# Mutating a minibinder against a Jeotgalibaca RNase H domain

The target is an RNase H type-1 domain-containing protein from Jeotgalibaca, and the sequence used may represent just one domain. The binder is a 66-residue miniprotein.

Target sequence: MIRLFIDGGSNPKKQCSSIGILLINNGRQTQIGQKLANYVDNHQAEYLALIKSLELLIENELTEQLILCHSDSKMLVDAVNKHYTSNDKYKYLLEKLLSLLQHFSNFHLKWISEKENRGAHELAKQALYSK

Starting binder: MNFSDMSKEEKKQSLKSIFKNIKKKKKNLKESDIIKYLKEFKEIGEFYDNPKIYKYGVRKLIKILQ

Structure prediction before any mutation:
């Protein structure tokens, strides 16, 4: 069983973006804070955080695990759970996510508050201002 | 969303992949498999804050084992 927490970071003024990923596998934590090469908005960063998380899980052969994923983005959670977004800006990212999710046997995603997502938030925030 | 109000179809969907695997194993189910699935029913129920998911999972598993 894997508990996954994701968040995106974005600063339009400084034109920088990041992702934060907290992955807990049987008590062992993997913490990823990564500055993105290009600026994206905060919603795009949320999508990219989940995309990167799924890619890591595929690379580590963890797709057969029960995965309990948490996000503080209602837009992301709704789009993924409904398999649909009406916003053309995010359709390509959603299509990528849904393609990756086909590899997973038992994936669950729910919304949580920002206060409940502080681990992933801090990872994204620290990475946003790195270098 | 308050998951305590999940419909019967939503409870079925949340456990669909587990029961697909249970049916794939058929007569080869071990006690360790059953313990694992009961734990997964509990974890998913807690994740959605819906204890009815666990109850549904247990009841359906008992029917398969009879």
């Amino acid at each position: 069983m894997i508990r996954l927490f994701i968040d995106g970071g974005s600063n339009p003024k400084k034109q920088c973006s990041s992702i934060g990923i907290l992955l807990i596998n049987n008590g062992r934590q993997t913490q990823i804070g990564q500055k993105l090469a290009n600026y994206v908005d905060n919603h795009q960063a949320e999508y990219l955080a989940l995309i990167k998380s799924l890619e890591l899980l595929i690379e580590n052969e963890l797709t057969e695990q029960l995965i309990l994923c948490h996000s503080d983005s209602k837009m992301l959670v709704d789009a993924v759970n409904k398999h649909y977004t009406s916003n053309d800006k995010y359709k390509y990212l959603l299509e990528k996510l849904l393609s990756l999710l086909q590899h997973f046997s038992n994936f669950h995603l729910k919304w949580i508050s920002e206060k409940e997502n502080r681990g992933a938030h801090e990872l994204a925030k620290q990475a946003l201002y790195s270098k | 969303m308050n998951f305590s109000d999940m419909s019967k179809e939503e409870k079925k969907q949340s456990l669909k992949s587990i029961f697909k695997n249970i049916k794939k194993k058929k007569k080869n189910l071990k006690e360790s498999d059953i313990i694992k699935y009961l734990k997964e029913f509990k974890e998913i129920g807690e994740f959605y804050d819906n204890p009815k998911i666990y109850k549904y999972g247990v009841r359906k598993l008992i029917k398969i084992l009879q």

The site comprises the target's strand residues Arg3, Leu68 to His70 and His108 to Lys110, along with loop residues Met1, Leu66, Ser105 and Asn106. The binder initially meets it with Ser17 on helix 1 and Glu40, Glu43, Ile44, Phe47 and Tyr48 on helix 2.

All structures and binding changes here come from computational modelling, not measurement. Each round mutates the parent sequence, meaning the best design so far, and is compared with it.

## Round 1

Leu29Ile and Lys30Thr together reduce predicted binding. Both sit in a binder loop and have no lasting contact with the target before or after, so the contacts do not explain the loss. The parent sequence is kept.

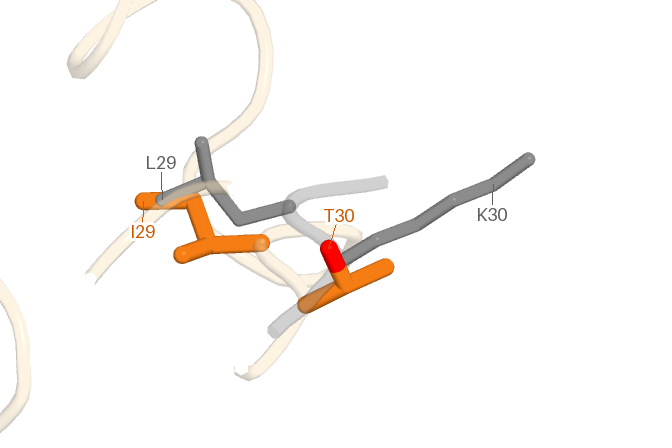
Leu29Ile and Lys30Thr, with no target residue near enough to draw; close-ups show old side chains in gray, new ones in orange and target residues in blue. In every panel, a dashed line is a polar contact in that particular model; a bond that most other predictions lack is treated as absent in the text.

## Round 2

With Ser17Gly and Asn21Ala, both on helix 1, predicted binding is improved. Ser17 hydrogen-bonds to the target's Asn106 and the backbone of Ser105, whereas glycine only grazes Ser105. Position 21 makes no stable contact in either form.

Those hydrogen bonds are apparently dispensable. Smaller residues may let the helix settle more comfortably beside the target loop, but neither mutation can be credited separately. This variant becomes the parent sequence.

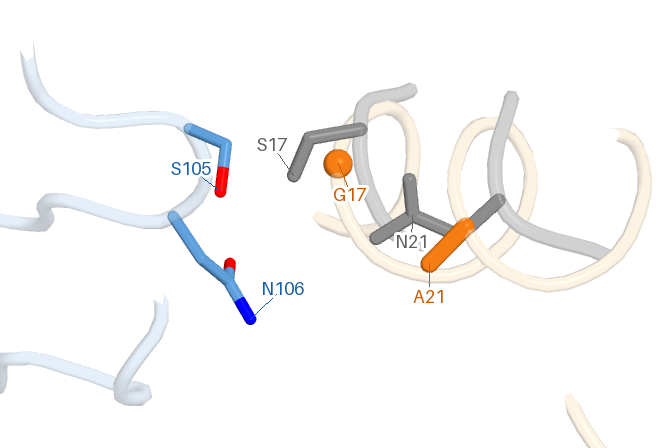
Ser17Gly and Asn21Ala, with the target's Ser105 and Asn106.

## Round 3

Glu40Asn plus Phe47Gln sharply reduces predicted binding, and the model finds no reliable placement for the binder. In the parent, Glu40 rests against the target's Leu66. Phe47 lies across target residues Leu68 to His70 and His108 to Lys110, and its backbone hydrogen-bonds to Lys110. A flexible, polar glutamine is probably a poor substitute for that broad ring, though shortening position 40 may also contribute. Neither mutation is kept.

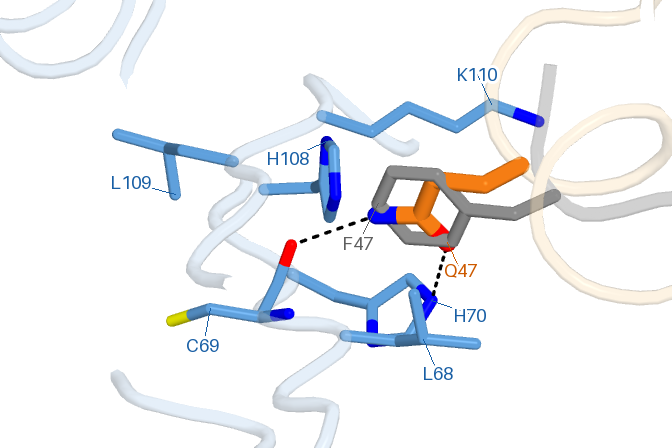
Phe47Gln, with the target's Leu68 to His70 and His108 to Lys110.

## Round 4

Predicted binding is greatly reduced by Ile18Val and Ile44Thr, and the binding mode becomes uncertain. The parent's Ile18 only brushes the target's Asn106, while Ile44 nestles against Leu66 and His108. Threonine shrinks that nonpolar surface and introduces a hydroxyl, making position 44 the likelier cause. The parent sequence stands.

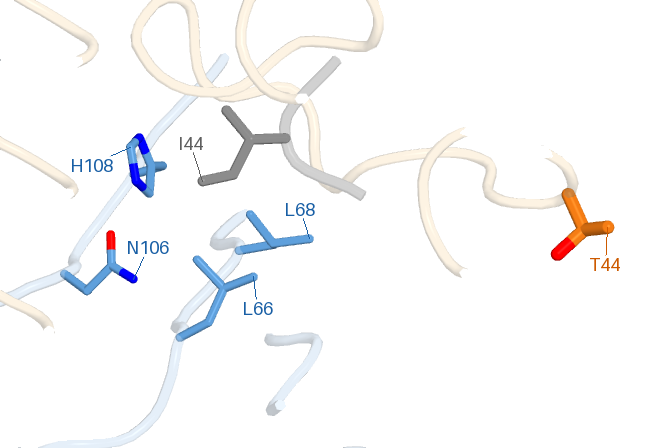
Ile44Thr overlaid on the parent's pose, with the target's Leu66, Leu68, Asn106 and His108.

## Round 5

Combining Glu40Leu with Phe47Tyr leaves predicted binding much reduced. Leu40 still meets the target's Leu66. Tyr47 keeps much of the ring packing and the backbone bond to Lys110, and adds hydrogen bonds to the backbone of target residues Cys69, His108, Leu109 and Lys110. Elsewhere, the binder's Phe3 reaches Lys110, and its Ser14 backbone bonds to His108.

The extra contacts bring no net benefit. A hydroxyl may be awkward to bury between strands whose backbone groups already have partners, although Leu40 could share the blame. The variant is dropped.

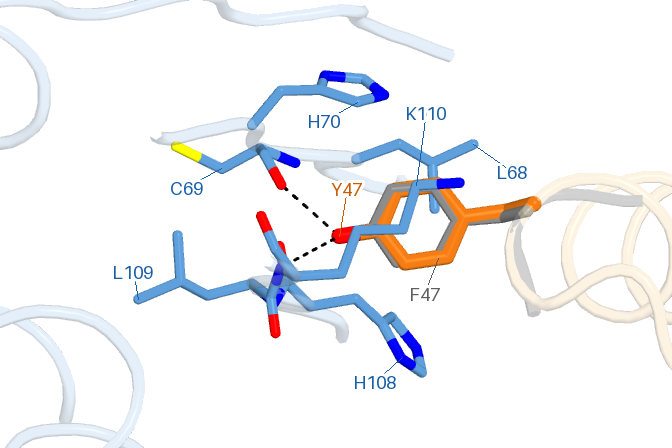
Phe47Tyr, with the target's Leu68 to His70 and His108 to Lys110.

## Round 6

Ser14Val and Lys20Arg, on helix 1, strongly reduce predicted binding. Ser14 lightly touches the target's Asn106 and His108, and valine retains only the touch on His108. Arg20 skims target Phe104 and Ser105, where lysine had no consistent partner. The binder shifts, and its Glu40 gains a hydrogen bond to Asn106. Added bulk on this helix may push it out of a better position. The parent sequence remains.

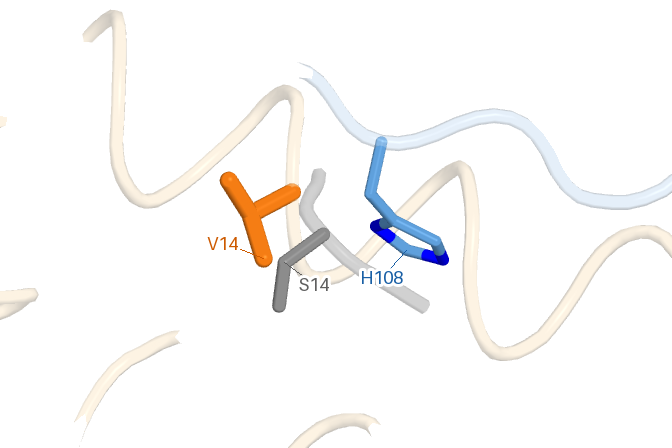
Ser14Val beside the target's His108, with the old binder overlaid on the new pose.

## Round 7

Under Glu43Asp and Phe47Leu, predicted binding is heavily reduced, with no dependable pose. The parent's Glu43 lies against the target's Met1 and forms a salt bridge with Arg3. Aspartate keeps the charge but may fall short of the arginine, while leucine lacks the flat face that Phe47 lays on the strands. Either could matter, and both are discarded.

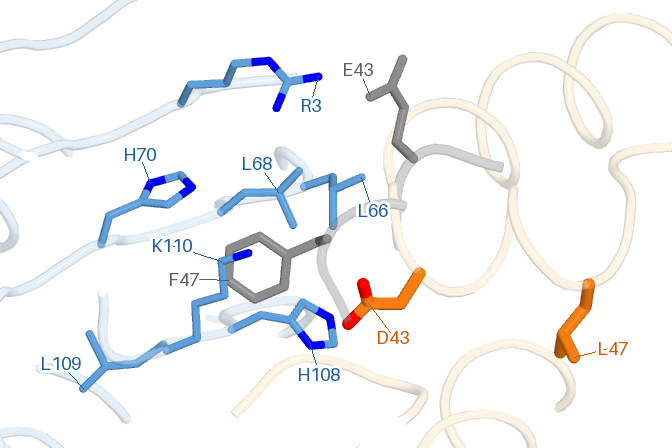
Phe47Leu and Glu43Asp overlaid on the parent's pose, with target residues including Arg3, Leu68, His70 and His108.

## Round 8

Glu40Gln paired with Phe47Tyr reduces predicted binding. Gln40 stays against the target's Leu66, and Tyr47 makes the same backbone hydrogen bonds as in round 5. The salt bridge from binder Glu43 to target Arg3 disappears, hinting that tyrosine may alter how helix 2 sits. The loss is milder than in round 5, which suggests glutamine suits position 40 better than leucine in this setting. The parent sequence is retained.

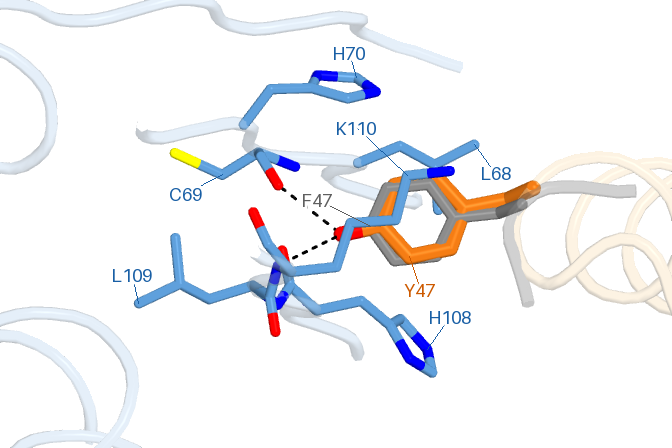
Phe47Tyr among the target's Leu68 to His70 and His108 to Lys110.

## Round 9

Ser14Thr and Phe47Met produce a large reduction in predicted binding. Thr14 preserves serine's glancing contacts with the target's Asn106 and His108. Met47 keeps the backbone bond to Lys110 and much of the packing, but no longer reaches target Cys69 or His70. Being hydrophobic seems insufficient here, perhaps because a slender chain covers less than a ring. Neither change is carried forward.

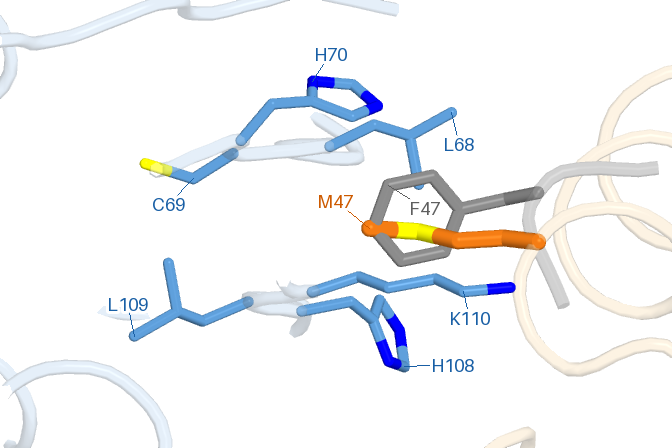
Phe47Met, with the target's Leu68 to His70 and His108 to Lys110.

## Round 10

Phe3Tyr and Ile18Thr improve predicted binding. Position 3, in a binder loop, has no persistent target contact with either ring. On helix 1, Thr18 turns isoleucine's faint touch on the target's Asn106 into a hydrogen bond. Pairing a small hydroxyl side chain with an exposed amide plausibly explains the gain, though the mutations are not tested apart. Both enter the parent sequence.

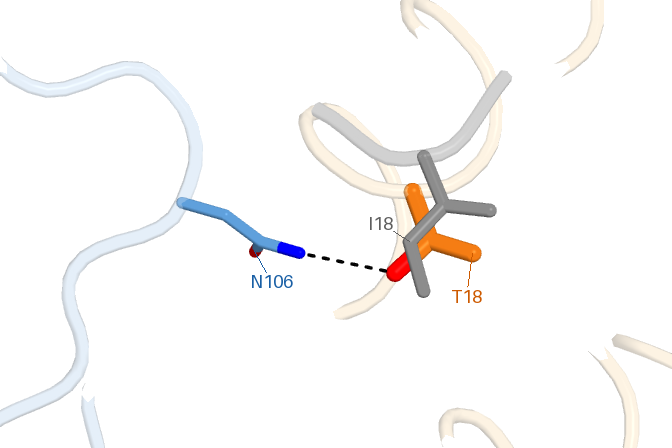
Ile18Thr beside the target's Asn106.

## Round 11

Predicted binding is much reduced with Thr18His and Phe47His. His18 still hydrogen-bonds to the target's Asn106 and also leans on it. His47 gains a hydrogen bond to target His70 and keeps the backbone bond to Lys110, but loses packing with Cys69, His108 and Leu109. The binder's Met1 now meets target Val77, and its Asp49 forms a salt bridge with Lys110. These additions apparently cannot offset a smaller, more polar ring at position 47. The parent sequence stays.

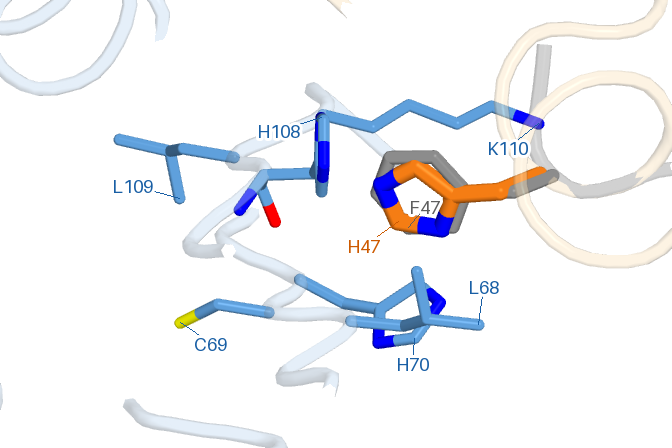
Phe47His, with the target's Leu68 to His70 and His108 to Lys110.

## Round 12

Met1Gln and Glu40Gln leave predicted binding essentially unchanged. The binder's first residue has no regular target contact either way, and Gln40 rests on the target's Leu66 as glutamate does. The charge at position 40 therefore looks unnecessary, which points to Tyr47 as the likelier liability in round 8. The variant is not adopted.

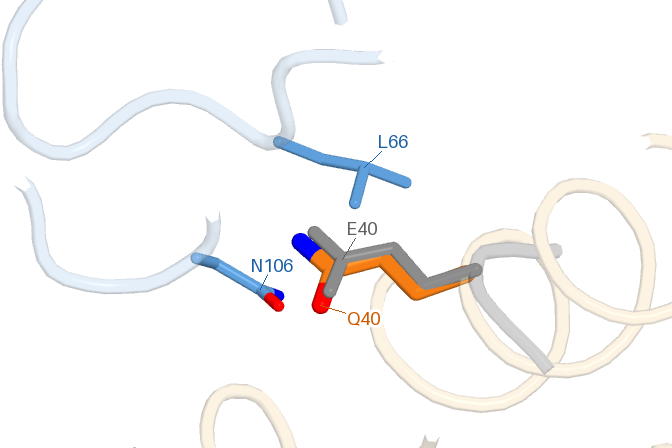
Glu40Gln, with the target's Leu66 and Asn106.

## Round 13

Ile44Met with Phe47Met greatly reduces predicted binding. Met44 keeps isoleucine's partners, target Leu66 and His108. Met47 again misses Cys69 and His70, and this time also loses the backbone bond to Lys110. Flexible chains may define the interface less firmly than a branched residue and a rigid ring. The parent sequence is kept.

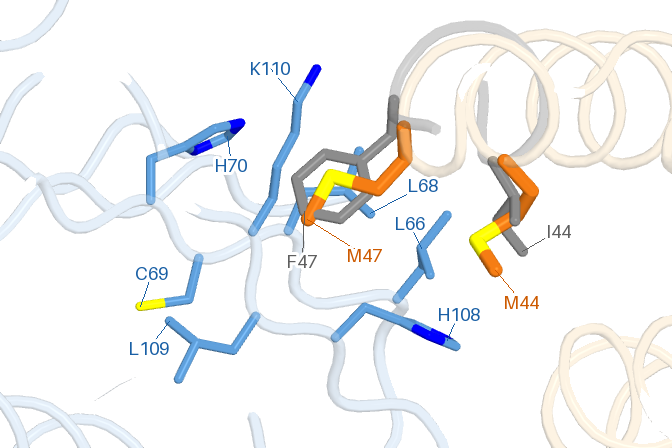
Phe47Met and Ile44Met, with the target's Leu66, Leu68 to His70 and His108 to Lys110.

## Round 14

After Tyr3Phe and Ile44Thr, predicted binding is sharply reduced and the binder cannot be placed with confidence. Tyr3 has no steady partner on the target, and phenylalanine simply restores the starting residue. As in round 4, suspicion falls on threonine weakening the nonpolar contact with target Leu66 and His108. The variant is set aside.

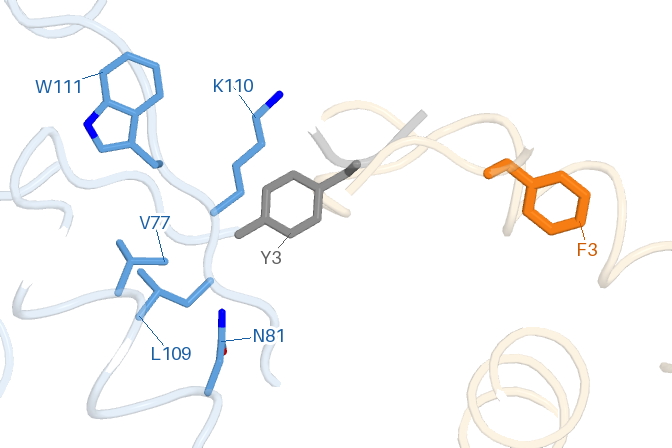
Tyr3Phe overlaid on the parent's pose, with the target's Val77, Asn81 and Leu109 to Trp111.

## Round 15

Ile44Val and Phe47Ile reduce predicted binding severely, leaving no trustworthy pose. Both remain hydrophobic but are smaller than the residues they replace, one helical turn apart. They probably underfill the target surface around Leu66, Leu68 and His108. Neither is retained.

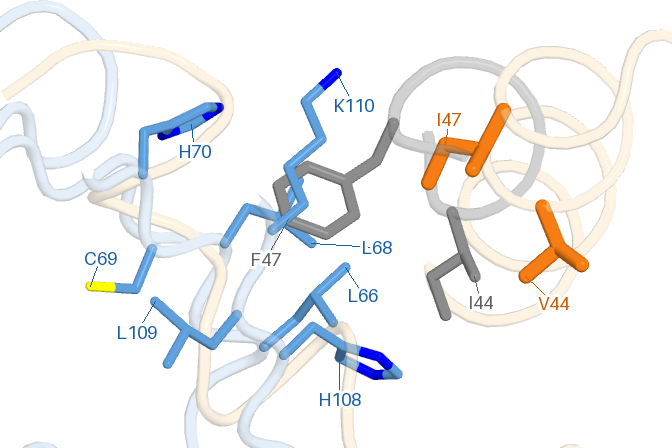
Phe47Ile and Ile44Val overlaid on the parent's pose, with the target's Leu66, Leu68 to His70 and His108 to Lys110.

## Round 16

Tyr3Phe alongside Phe47Leu leaves predicted binding greatly reduced and the pose unresolved. Earlier parents bind in the model with Phe3, so the likelier cause is losing the ring that spans the target's strands, consistent with round 7. The parent sequence is unchanged.

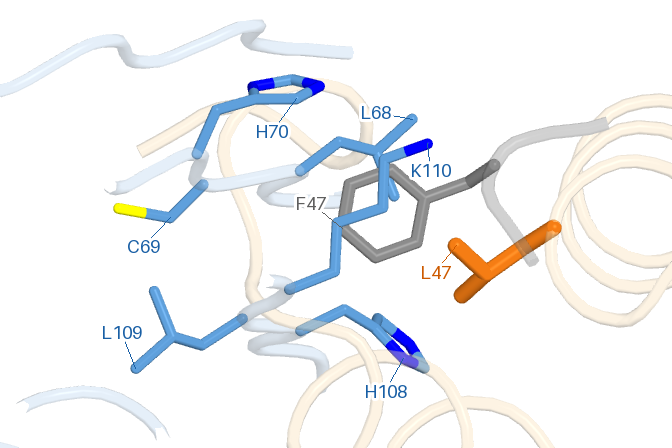
Phe47Leu overlaid on the parent's pose, with the target's Leu68 to His70 and His108 to Lys110.

## The best design and what the target wants

The best design is the round 10 variant, carrying Phe3Tyr, Ser17Gly, Ile18Thr and Asn21Ala. Its interface is confidently modelled, and its predicted binding is greatly improved over the start.

Final binder: MNYSDMSKEEKKQSLKGTFKAIKKKKKNLKESDIIKYLKEFKEIGEFYDNPKIYKYGVRKLIKILQ

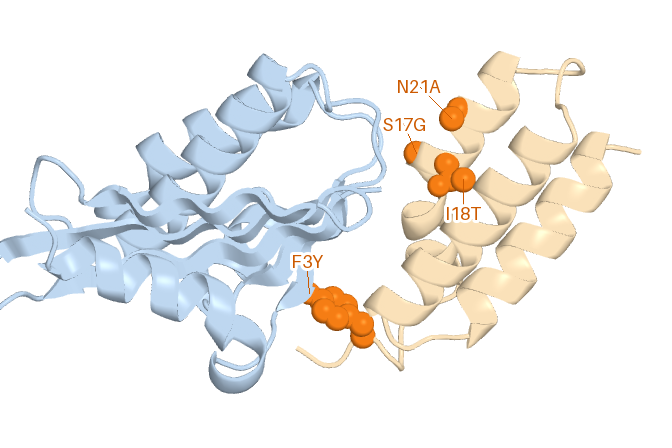
The whole final complex, with the target in pale blue, the binder in pale orange and side chains that differ from the start as orange spheres.

The predictions favor keeping the hydrophobic center of binder helix 2: phenylalanine at 47 across the target's strands, and isoleucine at 44 against Leu66 and His108. Every variant altering either fares worse, although each also carries a second mutation.

Around this center, binder Glu43 supplies a long acidic side chain for target Arg3. Binder Tyr48, never varied, stacks against and hydrogen-bonds to His108. Position 40 appears to accept glutamate or glutamine beside Leu66. On helix 1, the predictions favor small residues: Gly17, Ala21 and a Thr18 that can hydrogen-bond to target Asn106.

They disfavor added bulk at binder positions 14 and 20, smaller or more polar residues at 44, and trading the snug fit of Phe47 for extra hydrogen bonds.